The target is the cyanophage baseplate Pam3 plug gp18 domain-containing protein from Leptotrichiaceae, or possibly one domain of it.

Target sequence: MRINLDKSLIPLKFTLRVLDENFQLHFKEHKMLINDDELNPIFKSRLYLDIYNEDNKLILKNEKLVYGVPVGLYLSRDKNNNTSTDFPNAYIFPFSNDGIEKEVNFDNLNNTVFIEFIERE

Starting nanobody, numbered sequentially rather than by an antibody scheme: QVQLVESGGGLVQSGDSLRLSCTASGRTSSIILMGWYRQAPGKRRELVADILIGGYAAYADSVKGRFTISRDNTKDTVYLQMNSLKPEDTAVYYCNARLAGSSDSYWGKGTQVTVSS

Backbone model:
Amino acid sequence: MRINLDKSLIPLKFTLRVLDENFQLHFKEHKMLINDDELNPIFKSRLYLDIYNEDNKLILKNEKLVYGVPVGLYLSRDKNNNTSTDFPNAYIFPFSNDGIEKEVNFDNLNNTVFIEFIERE
Amino acid sequence: QVQLVESGGGLVQSGDSLRLSCTASGRTSSIILMGWYRQAPGKRRELVADILIGGYAAYADSVKGRFTISRDNTKDTVYLQMNSLKPEDTAVYYCNARLAGSSDSYWGKGTQVTVSS
Repeated sequence: MRINLDKSLIPLKFTLRVLDENFQLHFKEHKMLINDDELNPIFKSRLYLDIYNEDNKLILKNEKLVYGVPVGLYLSRDKNNNTSTDFPNAYIFPFSNDGIEKEVNFDNLNNTVFIEFIERE
Repeated sequence: QVQLVESGGGLVQSGDSLRLSCTASGRTSSIILMGWYRQAPGKRRELVADILIGGYAAYADSVKGRFTISRDNTKDTVYLQMNSLKPEDTAVYYCNARLAGSSDSYWGKGTQVTVSS
């Protein structure tokens, strides 16, 4: 399934329902200067995600969106048993229809790259 | 359309190993997730393991450390290596595939795994 968002509204809060829980996803864009030519600056767009649970607790902060990489991998693996239940029971990651790896940026979001989510169960 | 064909099931003894294979054919370029489910008689179908196209795998607690899922994207094939099999692993094992941008699931016909004590 896809997260259907209007990228023109970024930075944007989006409510995602995963199974029986609601989560708040905050999508952000950061532009980074990648050359040192002040007359002809070149910026690279990057996308980041915050996630809040139903209790408005921040459970994922400033995660970079990377092609084909589920967000929050380290939260589900490195935590002891008592805190892993806060994270959505789903894979959330950027992907393309043709399955070919692409840089994730503002320009290709909702054109060739989409935010997929797959509920687990 | 995607078609899934499982193989490698059979009858084995407790403690034995089996390797299941599932090959996808048809419109496979959009496959984003492949996995194995199992259904024992009188029980609901349950997830055993799944693997994203990027190689991230996850397992049911009951099979962690015994089963390994792997994927060969050049052949559109997923494998389930099942070690230290127990009688409670007896089930029909189904391959599943999910496509990018779709809520649809594609299922194989299943392969029987029977583990005798």

All structures and outcomes here are computed predictions, and real binding may differ.

The first design makes the edit A58S in CDR2, and predicted affinity is essentially unchanged. The alanine only grazes target Y91 and R120, whereas the serine hydrogen-bonds to R120. That bond seems to be worth little, perhaps because water serves both partners about as well. The starting nanobody remains the current lead.

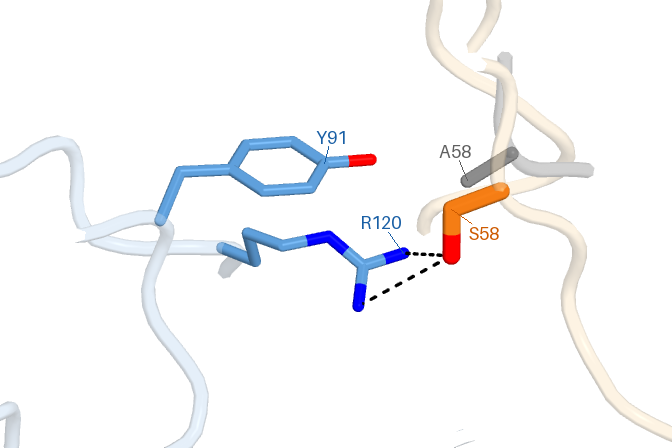
A58S beside target Y91 and R120, with the old side chain gray, the new one orange and target residues blue. Here and below, any dashes link polar atoms that lie close in one sampled model; the text goes by what most predictions agree on, which may be fewer bonds.

With I32M in CDR1, the modelled interaction gets stronger. The isoleucine rests against target F93, F95 and E116, and methionine keeps all of these while also reaching I118. A longer, unbranched side chain probably settles more fully onto this largely hydrophobic strand surface. This design becomes the current lead.

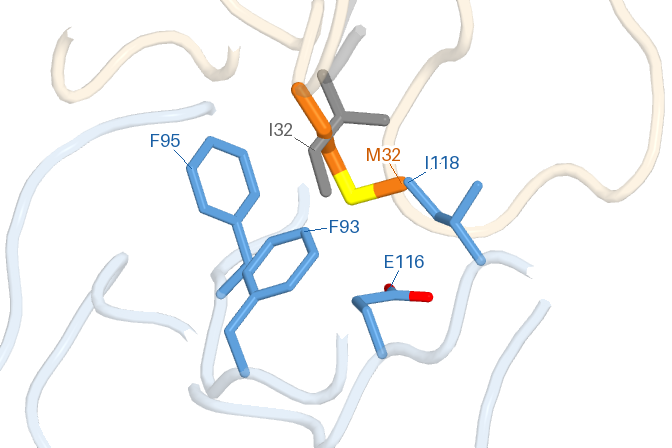
I32M with target F93, F95, E116 and I118.

Y59F, in CDR2, scores level with the current lead. Either ring only brushes target R120, so the tyrosine hydroxyl apparently has little to do. Elsewhere, nanobody K64 picks up a hydrogen bond to the backbone of target N81, without evident benefit. Y59 stays.

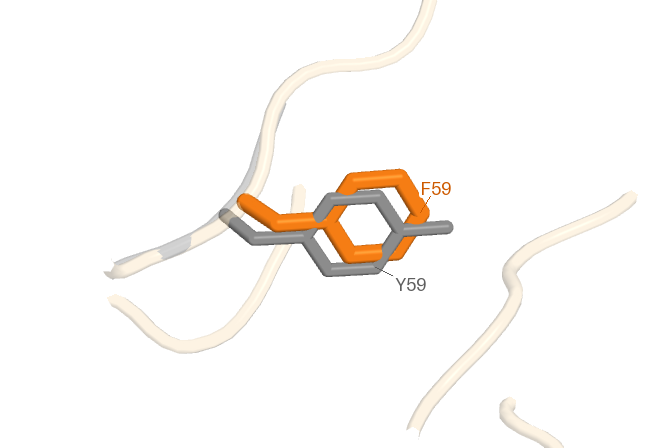
Y59F, with no target residue near enough to be drawn.

Next comes M32D, and predicted affinity is far lower. Where methionine lay across target F93, F95, E116 and I118, the aspartate variant yields no reliable binding arrangement, so its contacts cannot be read. A short carboxylate would likely be costly to bury against those hydrophobic side chains, and E116 could repel it. M32 is kept.

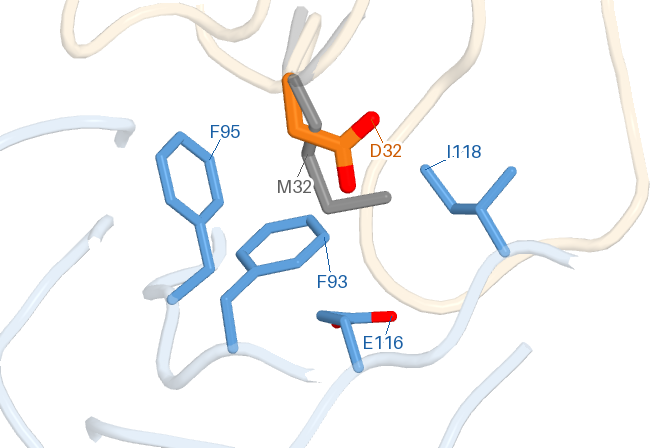
M32D with target F93, F95, E116 and I118.

The CDR1 edit S30K leaves the modelled interaction about as strong as before. In the current lead, the serine just skims target F95, N97, D98 and G99, and lysine makes similarly faint contact with F95, N97 and D98. Despite the nearby aspartate, no salt bridge forms, and the edit is not adopted.

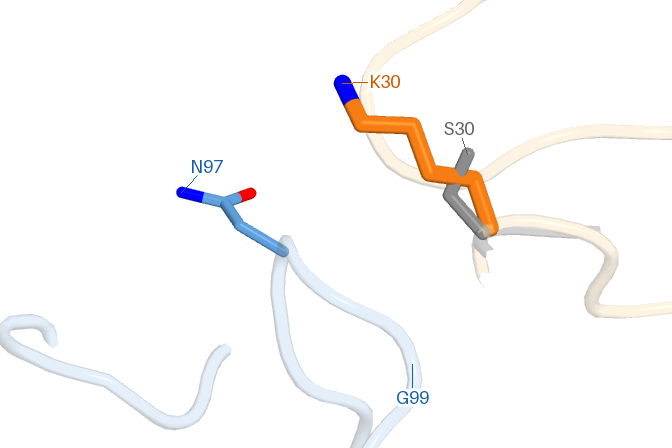
S30K near target N97 and G99.

A58Y scores above the current lead. In place of alanine's glancing contacts, the tyrosine packs against target R120, and its backbone hydrogen-bonds to target Y91. Nanobody D50 loses its salt bridge to R120 in the exchange. Since serine made no difference here, the likely advantage is the broad ring, which suits the long side chain and flat charged end of an arginine. The current lead now carries M32 and Y58.

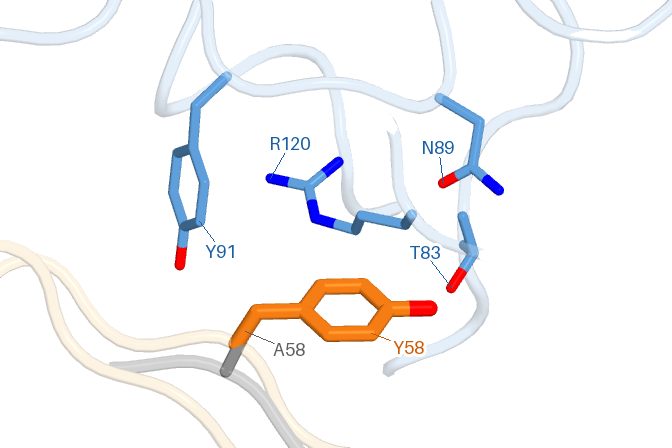
A58Y with target T83, N89, Y91 and R120.

For L52E in CDR2, the modelled interaction gets much weaker. The leucine sits against target P70, Y91 and F93, a cluster of rings well matched to a branched hydrocarbon. With glutamate, the model finds no convincing way to place the nanobody, plausibly because the charge would have to shed water with nothing to pair with. The leucine stays.

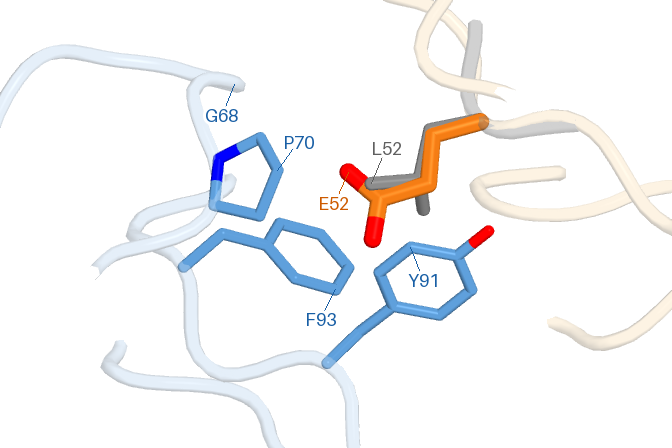
L52E laid onto the earlier design's pose, with target G68, P70, Y91 and F93.

At the same position, L52T gives lower predicted affinity. Threonine still lies against target P70 and Y91 but no longer reaches F93. Being shorter and partly polar, it appears to fill only part of the space that leucine occupies, and the current lead is unchanged.

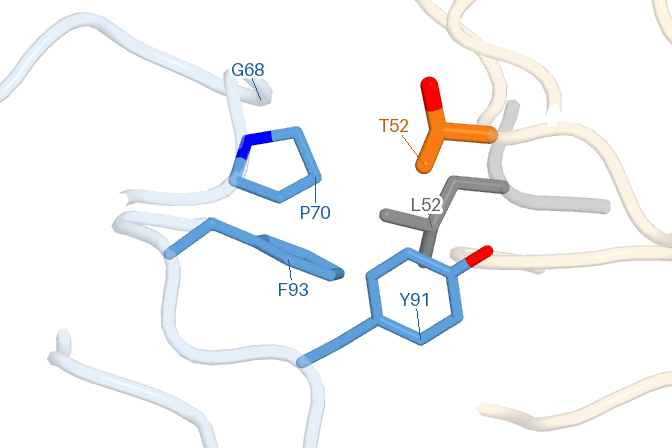
L52T with target G68, P70, Y91 and F93.

Over in CDR3, G101T scores below the current lead. The glycine is in slight contact with target R2, N97 and E116. Threonine packs against N97, and the backbone of nanobody A100 gains a hydrogen bond to target R2. These added contacts do not explain the loss; the loop may need glycine's conformational freedom. G101 is retained.

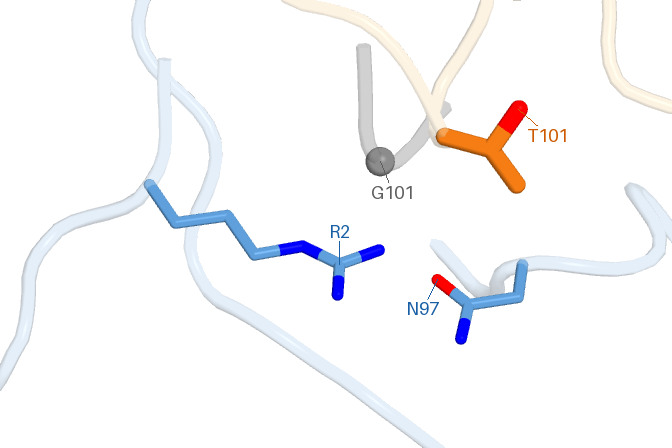
G101T with target R2 and N97.

Predicted affinity is much lower with L52A. Leucine's packing on target P70, Y91 and F93 dwindles to a light touch on G68 and P70. Nanobody Y58 also changes its contacts, meeting target R77 but losing its backbone hydrogen bond to Y91. Alanine adds no charge and does worse than threonine, which suggests that filling this space matters in its own right. The edit is dropped.

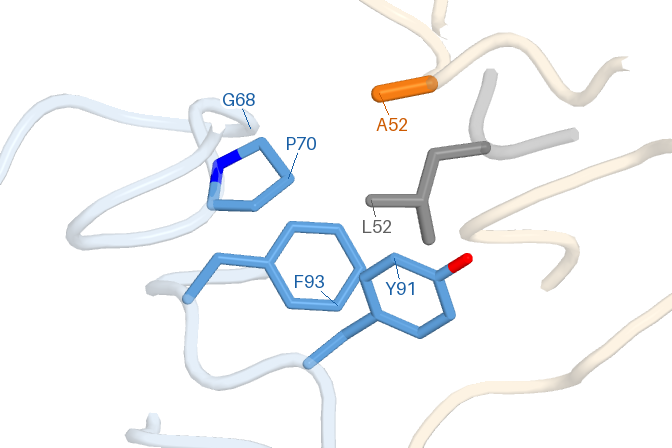
L52A with target G68, P70, Y91 and F93.

L52D scores far below the current lead. Leucine's contacts with target P70, Y91 and F93 have no trustworthy counterpart, because the model cannot settle on a bound position. Aspartate is close to leucine in shape, so this points to a need for nonpolar character as well as bulk. L52 remains.

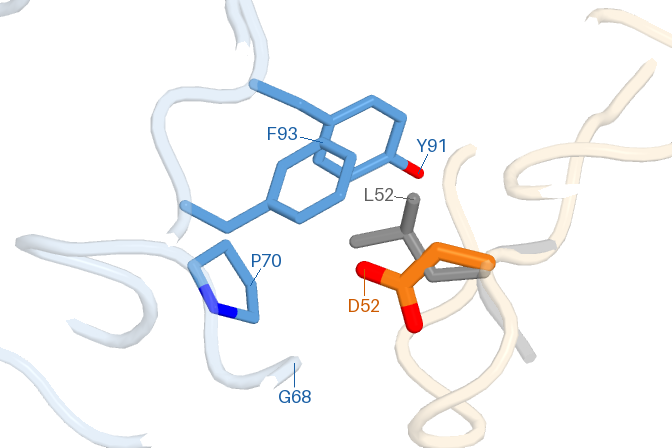
L52D superimposed on the earlier design's pose, with target G68, P70, Y91 and F93.

When CDR2 takes the edit Y56P, the modelled interaction gets weaker. The tyrosine spreads over target V69, P70 and L73, while proline retains only L73. The backbone hydrogen bond from nanobody Y58 to target Y91 also disappears. Both the smaller packing surface and proline's constraint on the backbone could contribute, so Y56 is kept.

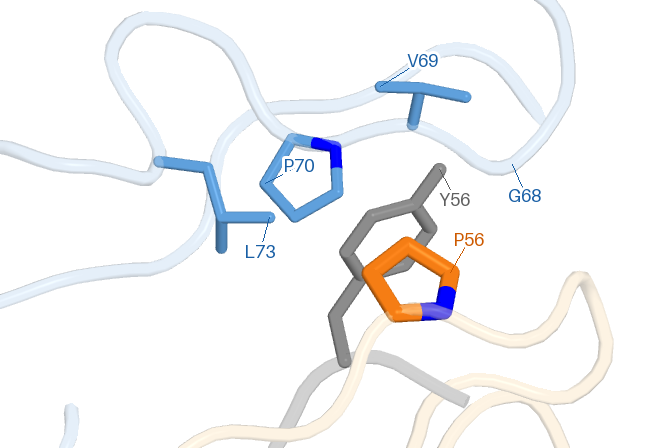
Y56P with target G68, V69, P70 and L73.

G54K, also in CDR2, gives higher predicted affinity. The glycine has no consistent contact with the target. Lysine reaches out to pack on target G68, hydrogen-bond to the backbone of Y67 and form a salt bridge with E101. Further along, nanobody Y58 gains packing on target R77 and a hydrogen bond to T83, and the backbone of nanobody Y59 bonds to R77. The gain may come both from lysine finding well-placed acceptors and from a better seating of the whole loop. K54 joins M32 and Y58 in the current lead.

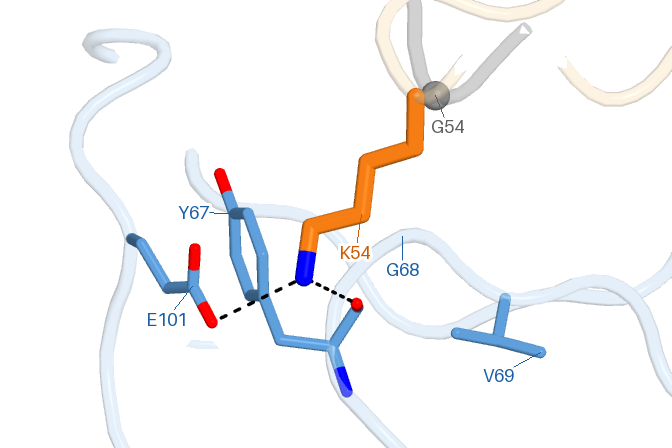
G54K with target Y67, G68, V69 and E101.

The reversion Y58A scores below this current lead. The tyrosine by now packs against target S76, R77 and R120 and hydrogen-bonds to T83 and, through its backbone, to Y91; alanine merely grazes Y91 and R120. Nanobody L47 loses its packing on R120, and nanobody Y59 and D61 lose their hydrogen bond and salt bridge, respectively, to R77. The nanobody's D50 regains its salt bridge to R120 and its S30 bonds to the backbone of target N97, but these do not compensate. Y58 seems to support the contacts around it, and it stays.

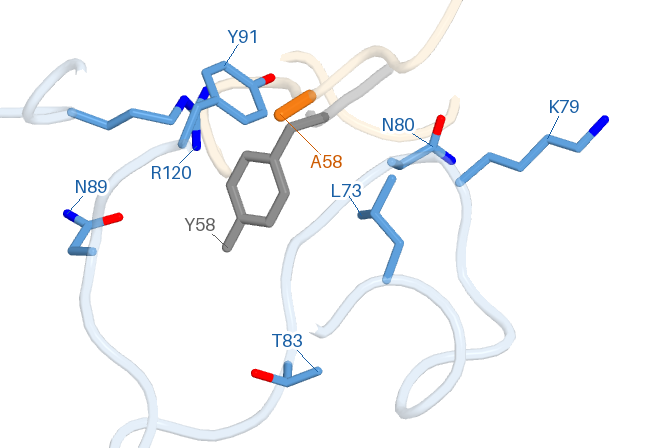
Y58A with target residues including L73, T83, N89, Y91 and R120.

With S105A in CDR3, predicted affinity hardly moves. Neither serine nor alanine makes lasting contact with the target, so removing the hydroxyl presumably changes little at the interface. The current lead keeps its serine.

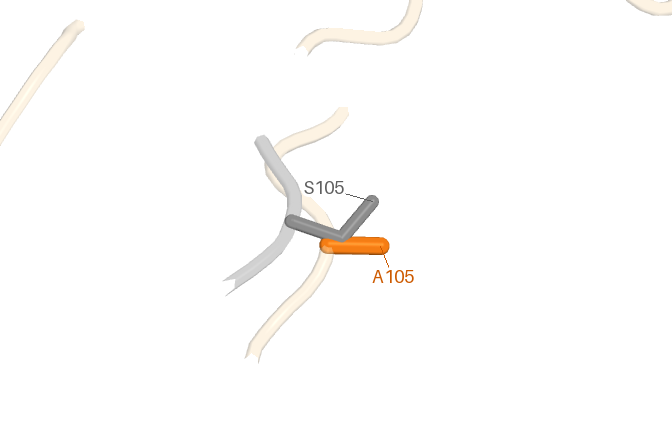
S105A, with no target residue within drawing range.

Y58N makes the modelled interaction weaker. Asparagine hydrogen-bonds to target R77 and still packs on R120, but it gives up tyrosine's packing on S76 and R77 and the hydrogen bonds to T83 and Y91. Taken with the serine and alanine results, this suggests that a small side chain cannot replace the ring, even when it finds a polar partner. Y58 is retained.

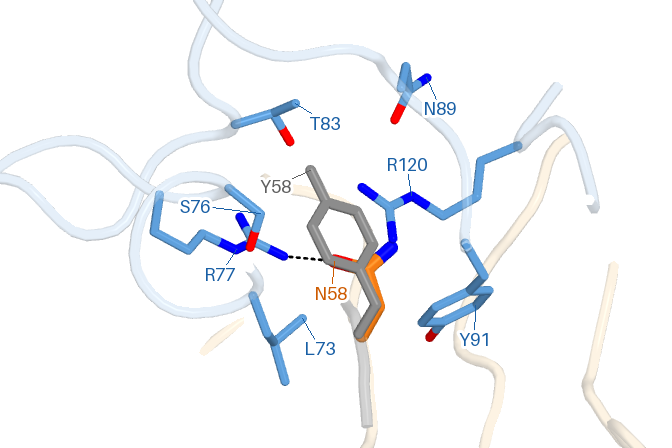
Y58N with target residues including S76, R77, T83, Y91 and R120.

The best design overall combines I32M, G54K and A58Y. Its predicted affinity is far higher than that of the starting nanobody, and its interface is modelled with confidence.

Final sequence: QVQLVESGGGLVQSGDSLRLSCTASGRTSSIMLMGWYRQAPGKRRELVADILIKGYAYYADSVKGRFTISRDNTKDTVYLQMNSLKPEDTAVYYCNARLAGSSDSYWGKGTQVTVSS

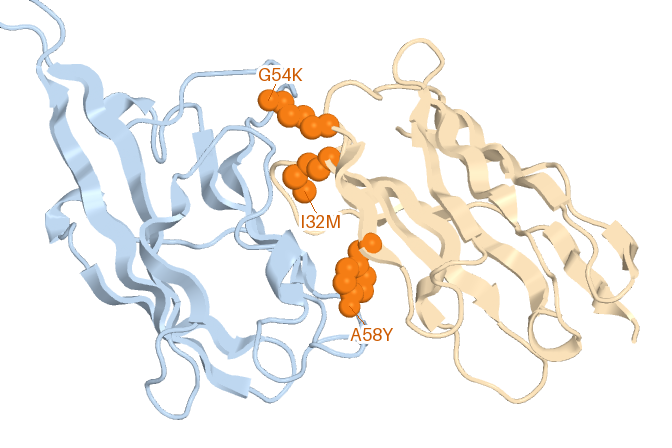
The final complex, with the target pale blue, the nanobody pale orange and side chains that differ from the start as orange spheres.

The predictions favor a binder that covers the target's hydrophobic surface at P70, Y91, F93, F95 and I118 with well-fitting nonpolar side chains. Nanobody positions 32 and 52 are central: methionine does better than isoleucine at 32, and leucine beats every replacement tried at 52. A large ring at nanobody position 56 suits target V69, P70 and L73. The nanobody's L33, I53, R98 and A100 add packing, and its D50 hydrogen-bonds to target Y91, though none of these is tested by an edit.

Around that core, the model prefers lysine at nanobody position 54, facing target E101 and the Y67 backbone, and tyrosine at 58, lying against target R77 and R120 and bonding to T83. Framework residues L47, D61 and K64 extend the contact over target R77, N81 to T83 and R120, although K64 brings a like charge close to R77. The edits tried at nanobody positions 30, 59 and 105 make little difference. What the predictions disfavor is an acidic side chain at 32 or 52, a smaller one at 52 or 58, proline at 56, and threonine in place of the glycine at 101.